User: The target is the bacterial large ribosomal subunit protein uL29: MDMTEIRQFNIEELLSKLKETRKEHMDLRFKKASMQLSDTTQIKKIKKDIARLETRLTELRFLKGDNDDASK

The starting nanobody is: QVQLQESGGGLVQPGGSLRLSCAASGSVSSIITMGWYRQPPGKQREWVATISRRGFTEYADSVKGRFAISRDNAKNTVYLQMNDLKPEDTAVYYCNAISDTSNSWGQGTQVTVSS

The predicted pose of the binder on its target:
Amino acid sequence: MDMTEIRQFNIEELLSKLKETRKEHMDLRFKKASMQLSDTTQIKKIKKDIARLETRLTELRFLKGDNDDASK
Amino acid sequence: QVQLQESGGGLVQPGGSLRLSCAASGSVSSIITMGWYRQPPGKQREWVATISRRGFTEYADSVKGRFAISRDNAKNTVYLQMNDLKPEDTAVYYCNAISDTSNSWGQGTQVTVSS
Repeated sequence: MDMTEIRQFNIEELLSKLKETRKEHMDLRFKKASMQLSDTTQIKKIKKDIARLETRLTELRFLKGDNDDASK
Repeated sequence: QVQLQESGGGLVQPGGSLRLSCAASGSVSSIITMGWYRQPPGKQREWVATISRRGFTEYADSVKGRFAISRDNAKNTVYLQMNDLKPEDTAVYYCNAISDTSNSWGQGTQVTVSS
């Protein structure tokens, strides 16, 4: 998932995508622990996706909270 | 619930300039950011520039120093000033608006840079 795609998500979509992607990360970790995962690069990719989604969510909340920044 | 209307595209020679406009209507007070994307022929859509409600701007590396995004809050309109245009800037340019719960797109406007 690249940044061009991630920039297009609104806040609701980011929260939903994070929930989905974190579940996928957990499922991949279970497969690895059970010796069922032949391509472990998927875990690195999913961790990168989560980090990008989290960063973008923080950015949008900052850009939305104009008055919140001034007050805090 | 945000409607976007783009204008300003056209044919221009390399080194030339164009200004794109995007007028927003509907639930405009809920908009967090507005911006521009472009889709070059045969390629995927790519991000170009974004401006926030407070006026924070951000640009793709490929357009920094040549493009300037601005907005007129009274008209709910965002502009993309494109200077020193190059053939690789040829694309359909799309206006985009992001809110808490929506992601809105304009119809696209064609920009062609050719000698």

How does it sit?

Reply: It lies across two mostly helical stretches of the target. CDR3 and the framework residues Y37, W47 and W105 meet the stretch from target R7 to E12. CDR1 and CDR2 reach the stretch from target F62 to D69, with binder I32 touching both. Numbering is sequential along each chain, without an antibody scheme. All structures and binding effects here are computed rather than measured, and may be mistaken.

User: Each trial mutates the best design so far, the template. What does R54H+S102Y do? R54 in CDR2 forms a salt bridge with target D69, and S102 in CDR3 grazes target N10.

Reply: It is predicted to weaken binding greatly, and no reliable pose emerges. Either the lost charge or the added ring at 102 could be responsible.

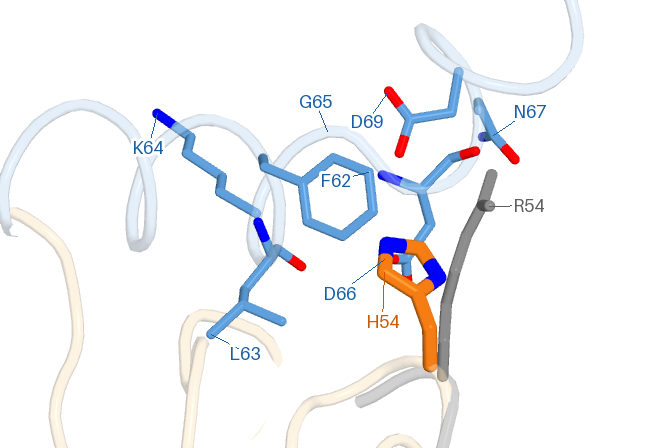
R54H overlaid on the template's pose near target D66 and D69, with the old side chain gray, the new one orange and the target blue. Throughout, dashed lines are the polar contacts of just the one model drawn; the discussion ignores those that don't recur across predictions.

User: And E58W? This CDR2 glutamate makes a salt bridge with target R7.

Reply: The prediction is about level, so the template stays. W58 rests against target L63, perhaps trading the salt bridge for a comparable hydrophobic contact.

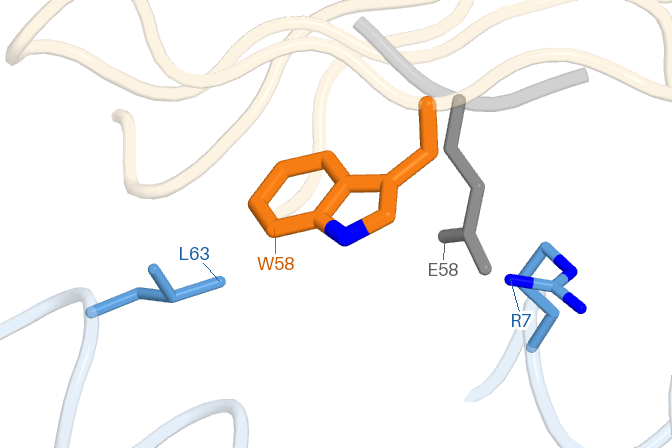
E58W with target R7 and L63.

User: What about D100E+T101R in CDR3? D100 hydrogen-bonds backbone to backbone with target I11 and E12 and forms a salt bridge with K64. T101 bonds through its backbone to target N10 and touches E12.

Reply: The pair is predicted to strengthen binding and becomes the template. Those contacts persist, E100 also leans on target I11, and binder N103 gains hydrogen bonds to target N10 and E13. Glutamate's extra reach may help, though the two mutations are not separated here.

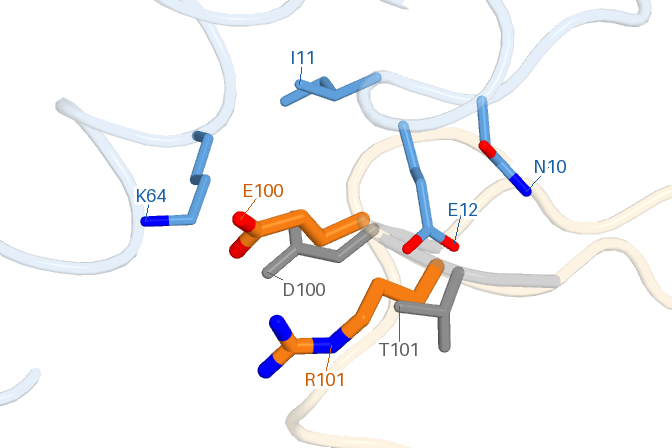
D100E+T101R with target N10, I11, E12 and K64.

User: R54 now lies against target D66. What does R54D do?

Reply: The predicted effect is strongly negative, leaving the pose uncertain. An acid beside target D66 and D69 is probably repelled.

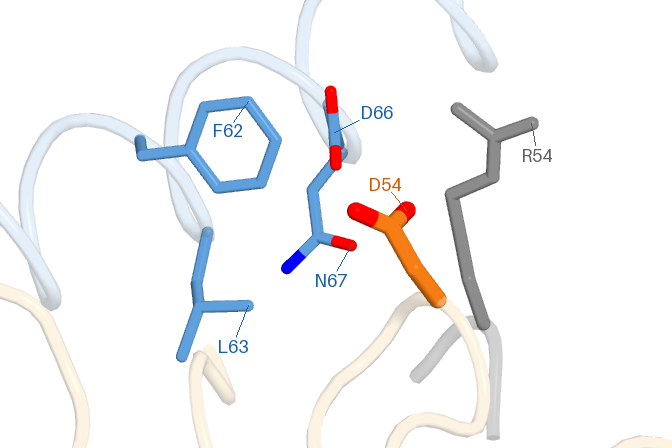
R54D overlaid on the template's pose near target L63, D66 and N67.

User: How about E100R, at the residue that touches target I11 and pairs with K64?

Reply: It comes out far behind in the prediction, with no dependable placement. A positive charge facing the target's lysine likely turns attraction into repulsion.

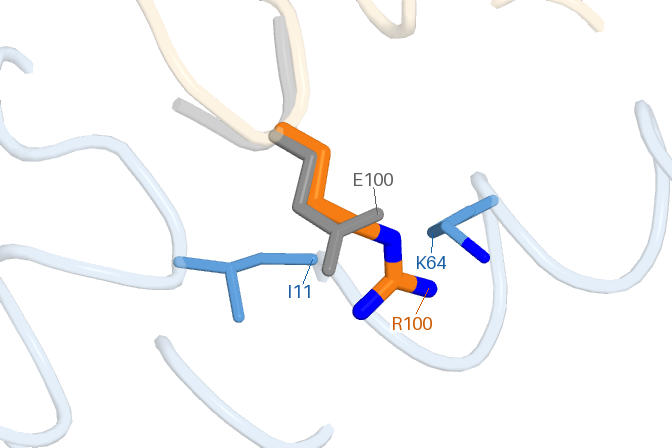
E100R overlaid on the template's pose beside target I11 and K64.

User: Next is R101T+N103S. R101 contacts target N10 and E12, while N103 hydrogen-bonds to target N10, E13 and the Q8 backbone.

Reply: Predicted binding hardly changes, and neither mutation is kept. T101 makes the same contacts as arginine, S103 retains only the Q8 bond, and binder I98 gains target L60. The arginine and the bonds from 103 to target N10 and E13 therefore seem dispensable.

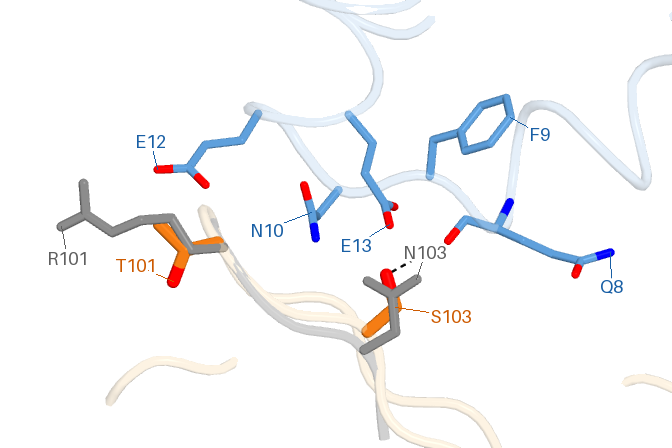
R101T+N103S with target Q8, N10, E12 and E13.

User: What of E100L+N103Q, replacing the partner of target K64 and the asparagine bonded to target Q8, N10 and E13?

Reply: This variant is predicted to bind far worse and has no trustworthy pose. Leucine cannot pair with lysine, but the longer amide at 103 may also fit poorly.

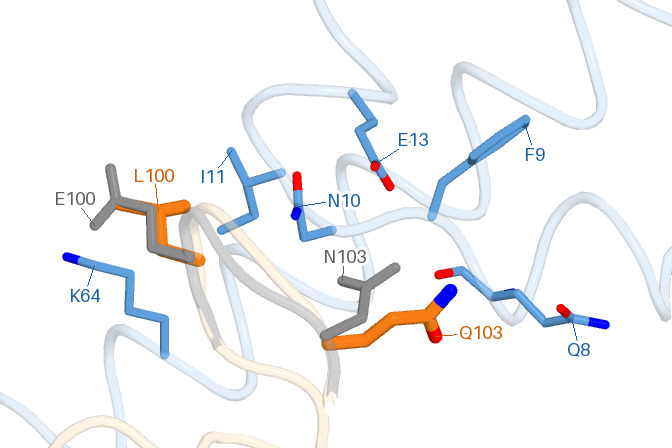
E100L+N103Q overlaid on the template's pose near target Q8, N10, I11 and K64.

User: And I98D+E100D? I98 in CDR3 sits against target Q8 and N10, and E100 against I11 and K64.

Reply: It scores far below the template, with an unresolved binding mode. The starting design accommodates D100, so suspicion falls on putting a charge into the close contact at 98, although that mutation is not isolated.

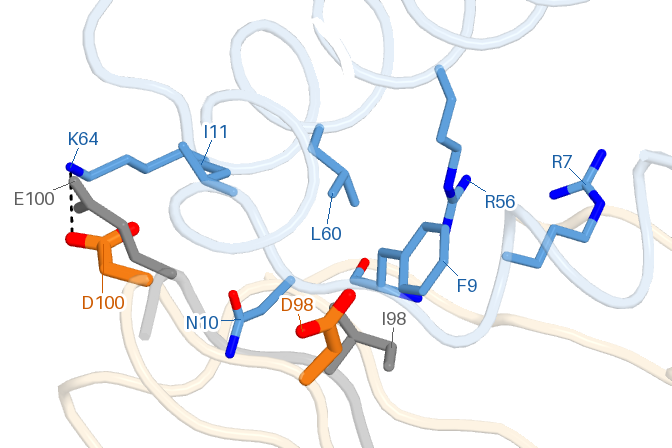
I98D+E100D with target N10, I11, L60 and K64.

User: What does E58Y do? E58 pairs with target R7 but also lies near the like-charged target E59.

Reply: It is predicted to weaken binding. Y58 meets target L63, the salt bridge goes, and binder N103 loses its bonds to target N10 and E13. Tyrosine may compensate less well than tryptophan, but the contacts don't settle this, and the templates differ.

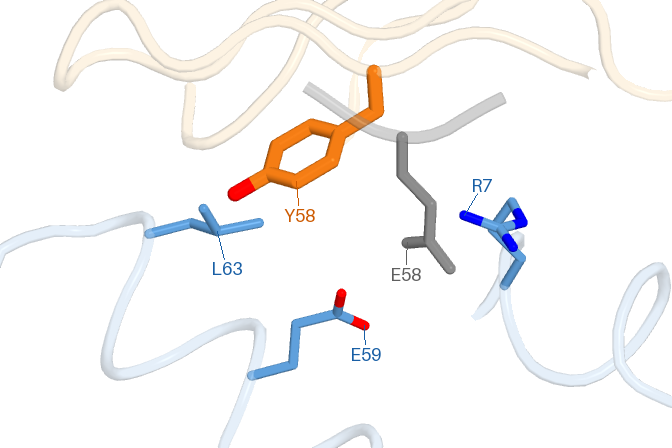
E58Y with target R7, E59 and L63.

User: Consider I32T+S52F+N103A. I32 nestles among target I11, L63 and K64, S52 in CDR2 touches target L63, and N103 bonds to target Q8, N10 and E13.

Reply: The predicted effect is severely negative, and the complex cannot be placed reliably. Lost hydrophobic surface at 32, crowding at 52 or lost hydrogen bonding at 103 could each contribute.

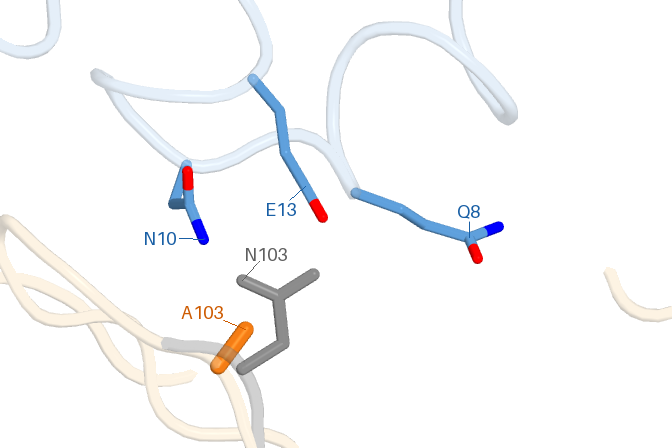
N103A overlaid on the template's pose near target Q8, N10 and E13.

User: How does E58W+E100Q fare? These glutamates pair with target R7 and K64, respectively.

Reply: It falls far behind in the prediction, without a credible pose. E58W alone is neutral in the starting design, which points toward the lost charge at 100, or toward losing both salt bridges at once.

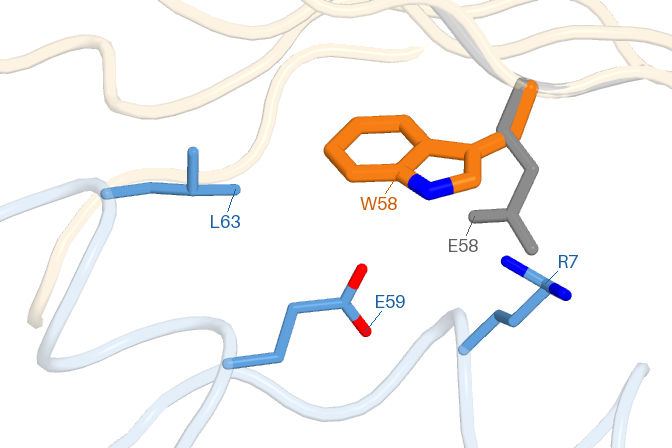
E58W overlaid on the template's pose near target R7, E59 and L63.

User: What about T33F? This CDR1 threonine only brushes target L60 and L63.

Reply: The variant is predicted to bind worse. F33 presses against target R56 and L60, so contact increases without benefit. The ring may be too bulky for this spot.

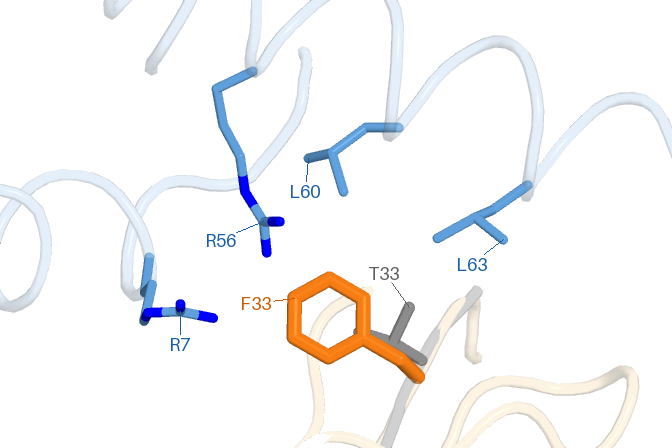
T33F with target R56, L60 and L63.

User: And R53H+E100D+S102K? R53 in CDR2 has no lasting contact in this template, E100 meets target I11 and K64, and S102 skims target N10.

Reply: It scores far below the template, and its pose is unclear. Shortening 100 may undo a useful contact, but the three effects cannot be separated.

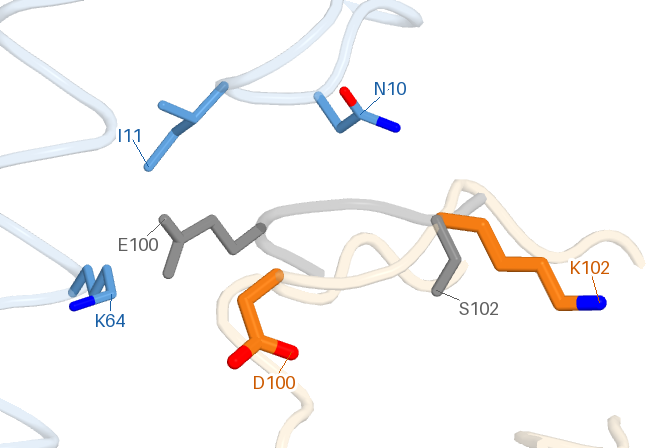
E100D+S102K overlaid on the template's pose near target N10, I11 and K64.

User: What happens with I32F+R54W+R101L? I32 touches target I11, L63 and K64, R54 touches target D66, and R101 meets target N10 and E12.

Reply: Together they are predicted to weaken binding sharply, and no convincing arrangement emerges. Position 101 accepts both threonine and arginine, so the large rings at 32 and 54 are likelier culprits.

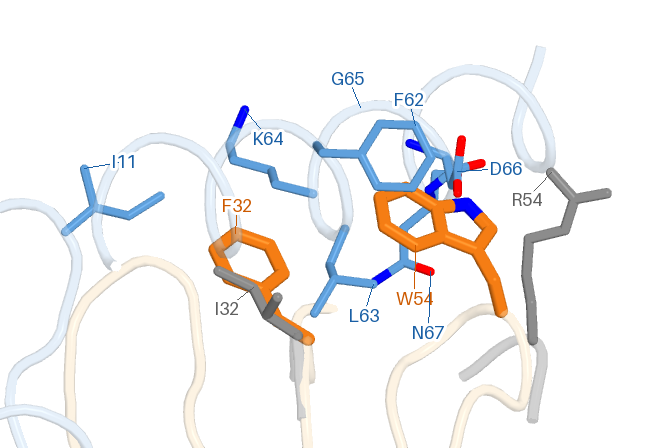
I32F+R54W overlaid on the template's pose near target I11, L63, K64 and D66.

User: How about T33V+F56R? T33 lightly contacts target L60 and L63, and F56 in CDR2 now only grazes target F62, L63 and D66.

Reply: The pair comes out ahead in the prediction and is carried forward. Binder R56 lies along target F62 and forms a salt bridge with D66, while V33 still makes only light contact. Binder I32 gains a backbone hydrogen bond to target N67. Arginine plausibly suits a place offering both a ring and an acid, though valine may share the credit.

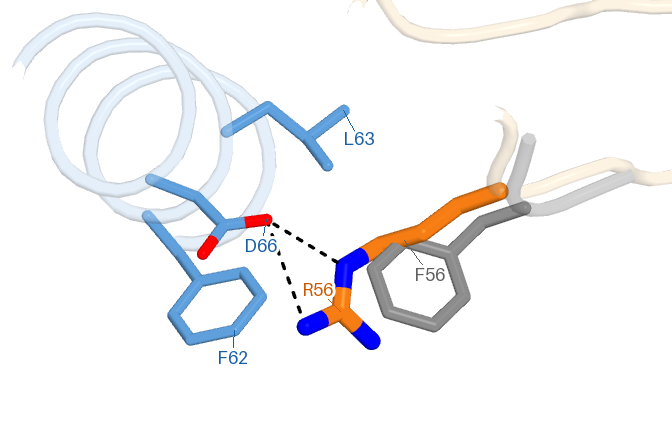
F56R with target F62, L63 and D66.

User: R53 now rests on target N67. What does R53G do?

Reply: The predicted effect is positive, and G53 joins the template. The backbones of binder G53 and R54 both hydrogen-bond to target N67. Glycine probably gives the loop the room or flexibility to approach.

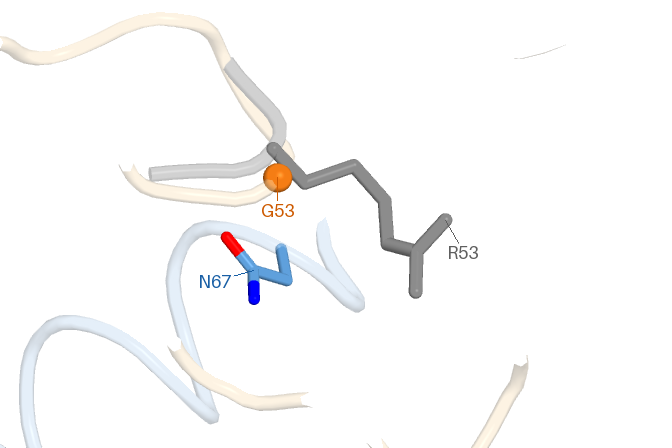
R53G with target N67.

User: And I98V+N103T? I98 contacts target Q8 and N10, and N103 bonds to target N10, E13 and the Q8 backbone.

Reply: The two designs are roughly tied in the prediction, so the template stands. V98 still touches target N10, and T103 keeps the bond to Q8. These conservative mutations seem to preserve what matters.

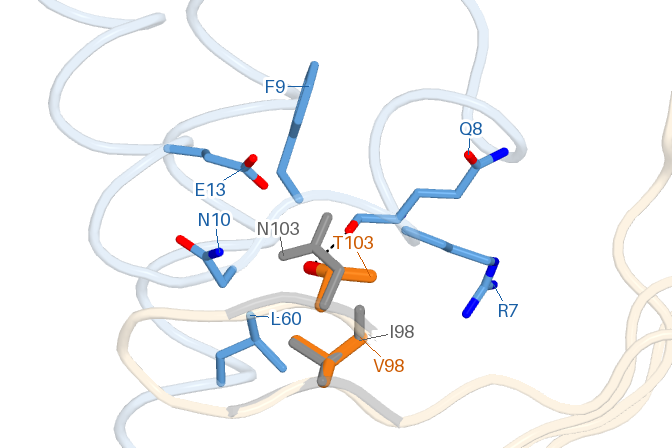
I98V+N103T with target Q8, N10 and E13.

User: What of R54H+I98Y? R54 now has a salt bridge with target D66 besides its backbone bond to N67, and I98 lies against target Q8 and N10.

Reply: It is predicted to bind much worse, with no settled pose. Tyrosine may overfill the space at 98, or histidine may fit badly at 54.

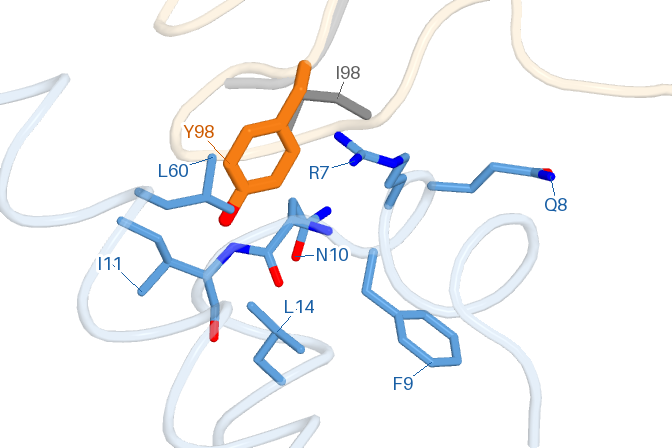
I98Y overlaid on the template's pose near target Q8, F9, N10 and L60.

User: What does T50A+R54A+R101T do? T50 in CDR2 brushes target R7, R54 engages target D66 and N67, and R101 meets target N10 and E12.

Reply: It scores above the template and replaces it. A50 makes no persistent contact, A54 still touches target D66 and keeps the backbone bond to N67, and T101 retains its backbone bond to target N10. The salt bridges from binder 54 and 100 both disappear, so the contacts don't explain the gain. They do suggest that 54 needs no positive charge in this setting.

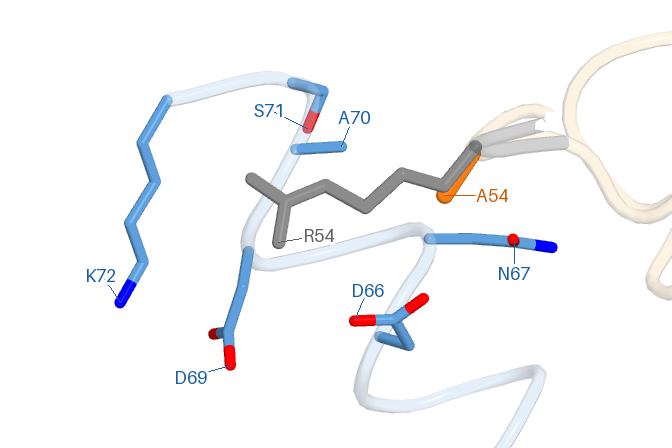
R54A with target D66, N67 and D69.

User: Which design is best overall?

Reply: That last one: QVQLQESGGGLVQPGGSLRLSCAASGSVSSIIVMGWYRQPPGKQREWVAAISGAGRTEYADSVKGRFAISRDNAKNTVYLQMNDLKPEDTAVYYCNAISETSNSWGQGTQVTVSS

It carries T33V+T50A+R53G+R54A+F56R+D100E and is predicted to bind far better than the starting design, with a confidently modelled interface.

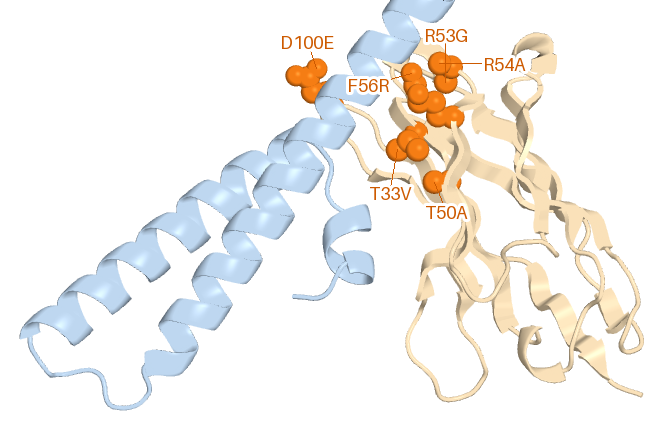
The final complex, with the target pale blue, the binder pale orange and side chains that differ from the start as orange spheres.

User: What does this target want from a binder?

Reply: The predictions favor a hold on both stretches, relying heavily on backbone hydrogen bonds. In CDR3, they favor glutamate at 100, bonded to the backbone of target I11 and E12, although its salt bridge with K64 is absent from the final model. Position 98 suits isoleucine or valine, 101 takes threonine or arginine, and 103 suits a small polar residue bonded to target Q8. Framework Y37, W47 and W105 cover target T4, R7 and Q8.

Along the other stretch, the favored binder keeps I32 and S52 against target L63 and E58 paired with target R7. It has glycine at 53 and alanine at 54, whose backbones bond to target N67, and arginine at 56 to meet target F62 and D66.

Single mutations argue against aspartate at 54, arginine at 100, phenylalanine at 33 and tyrosine at 58. Rings at 32, 52, 54 or 98, an acid at 98 and neutral residues at 100 also look unfavorable, but that evidence comes only from combinations.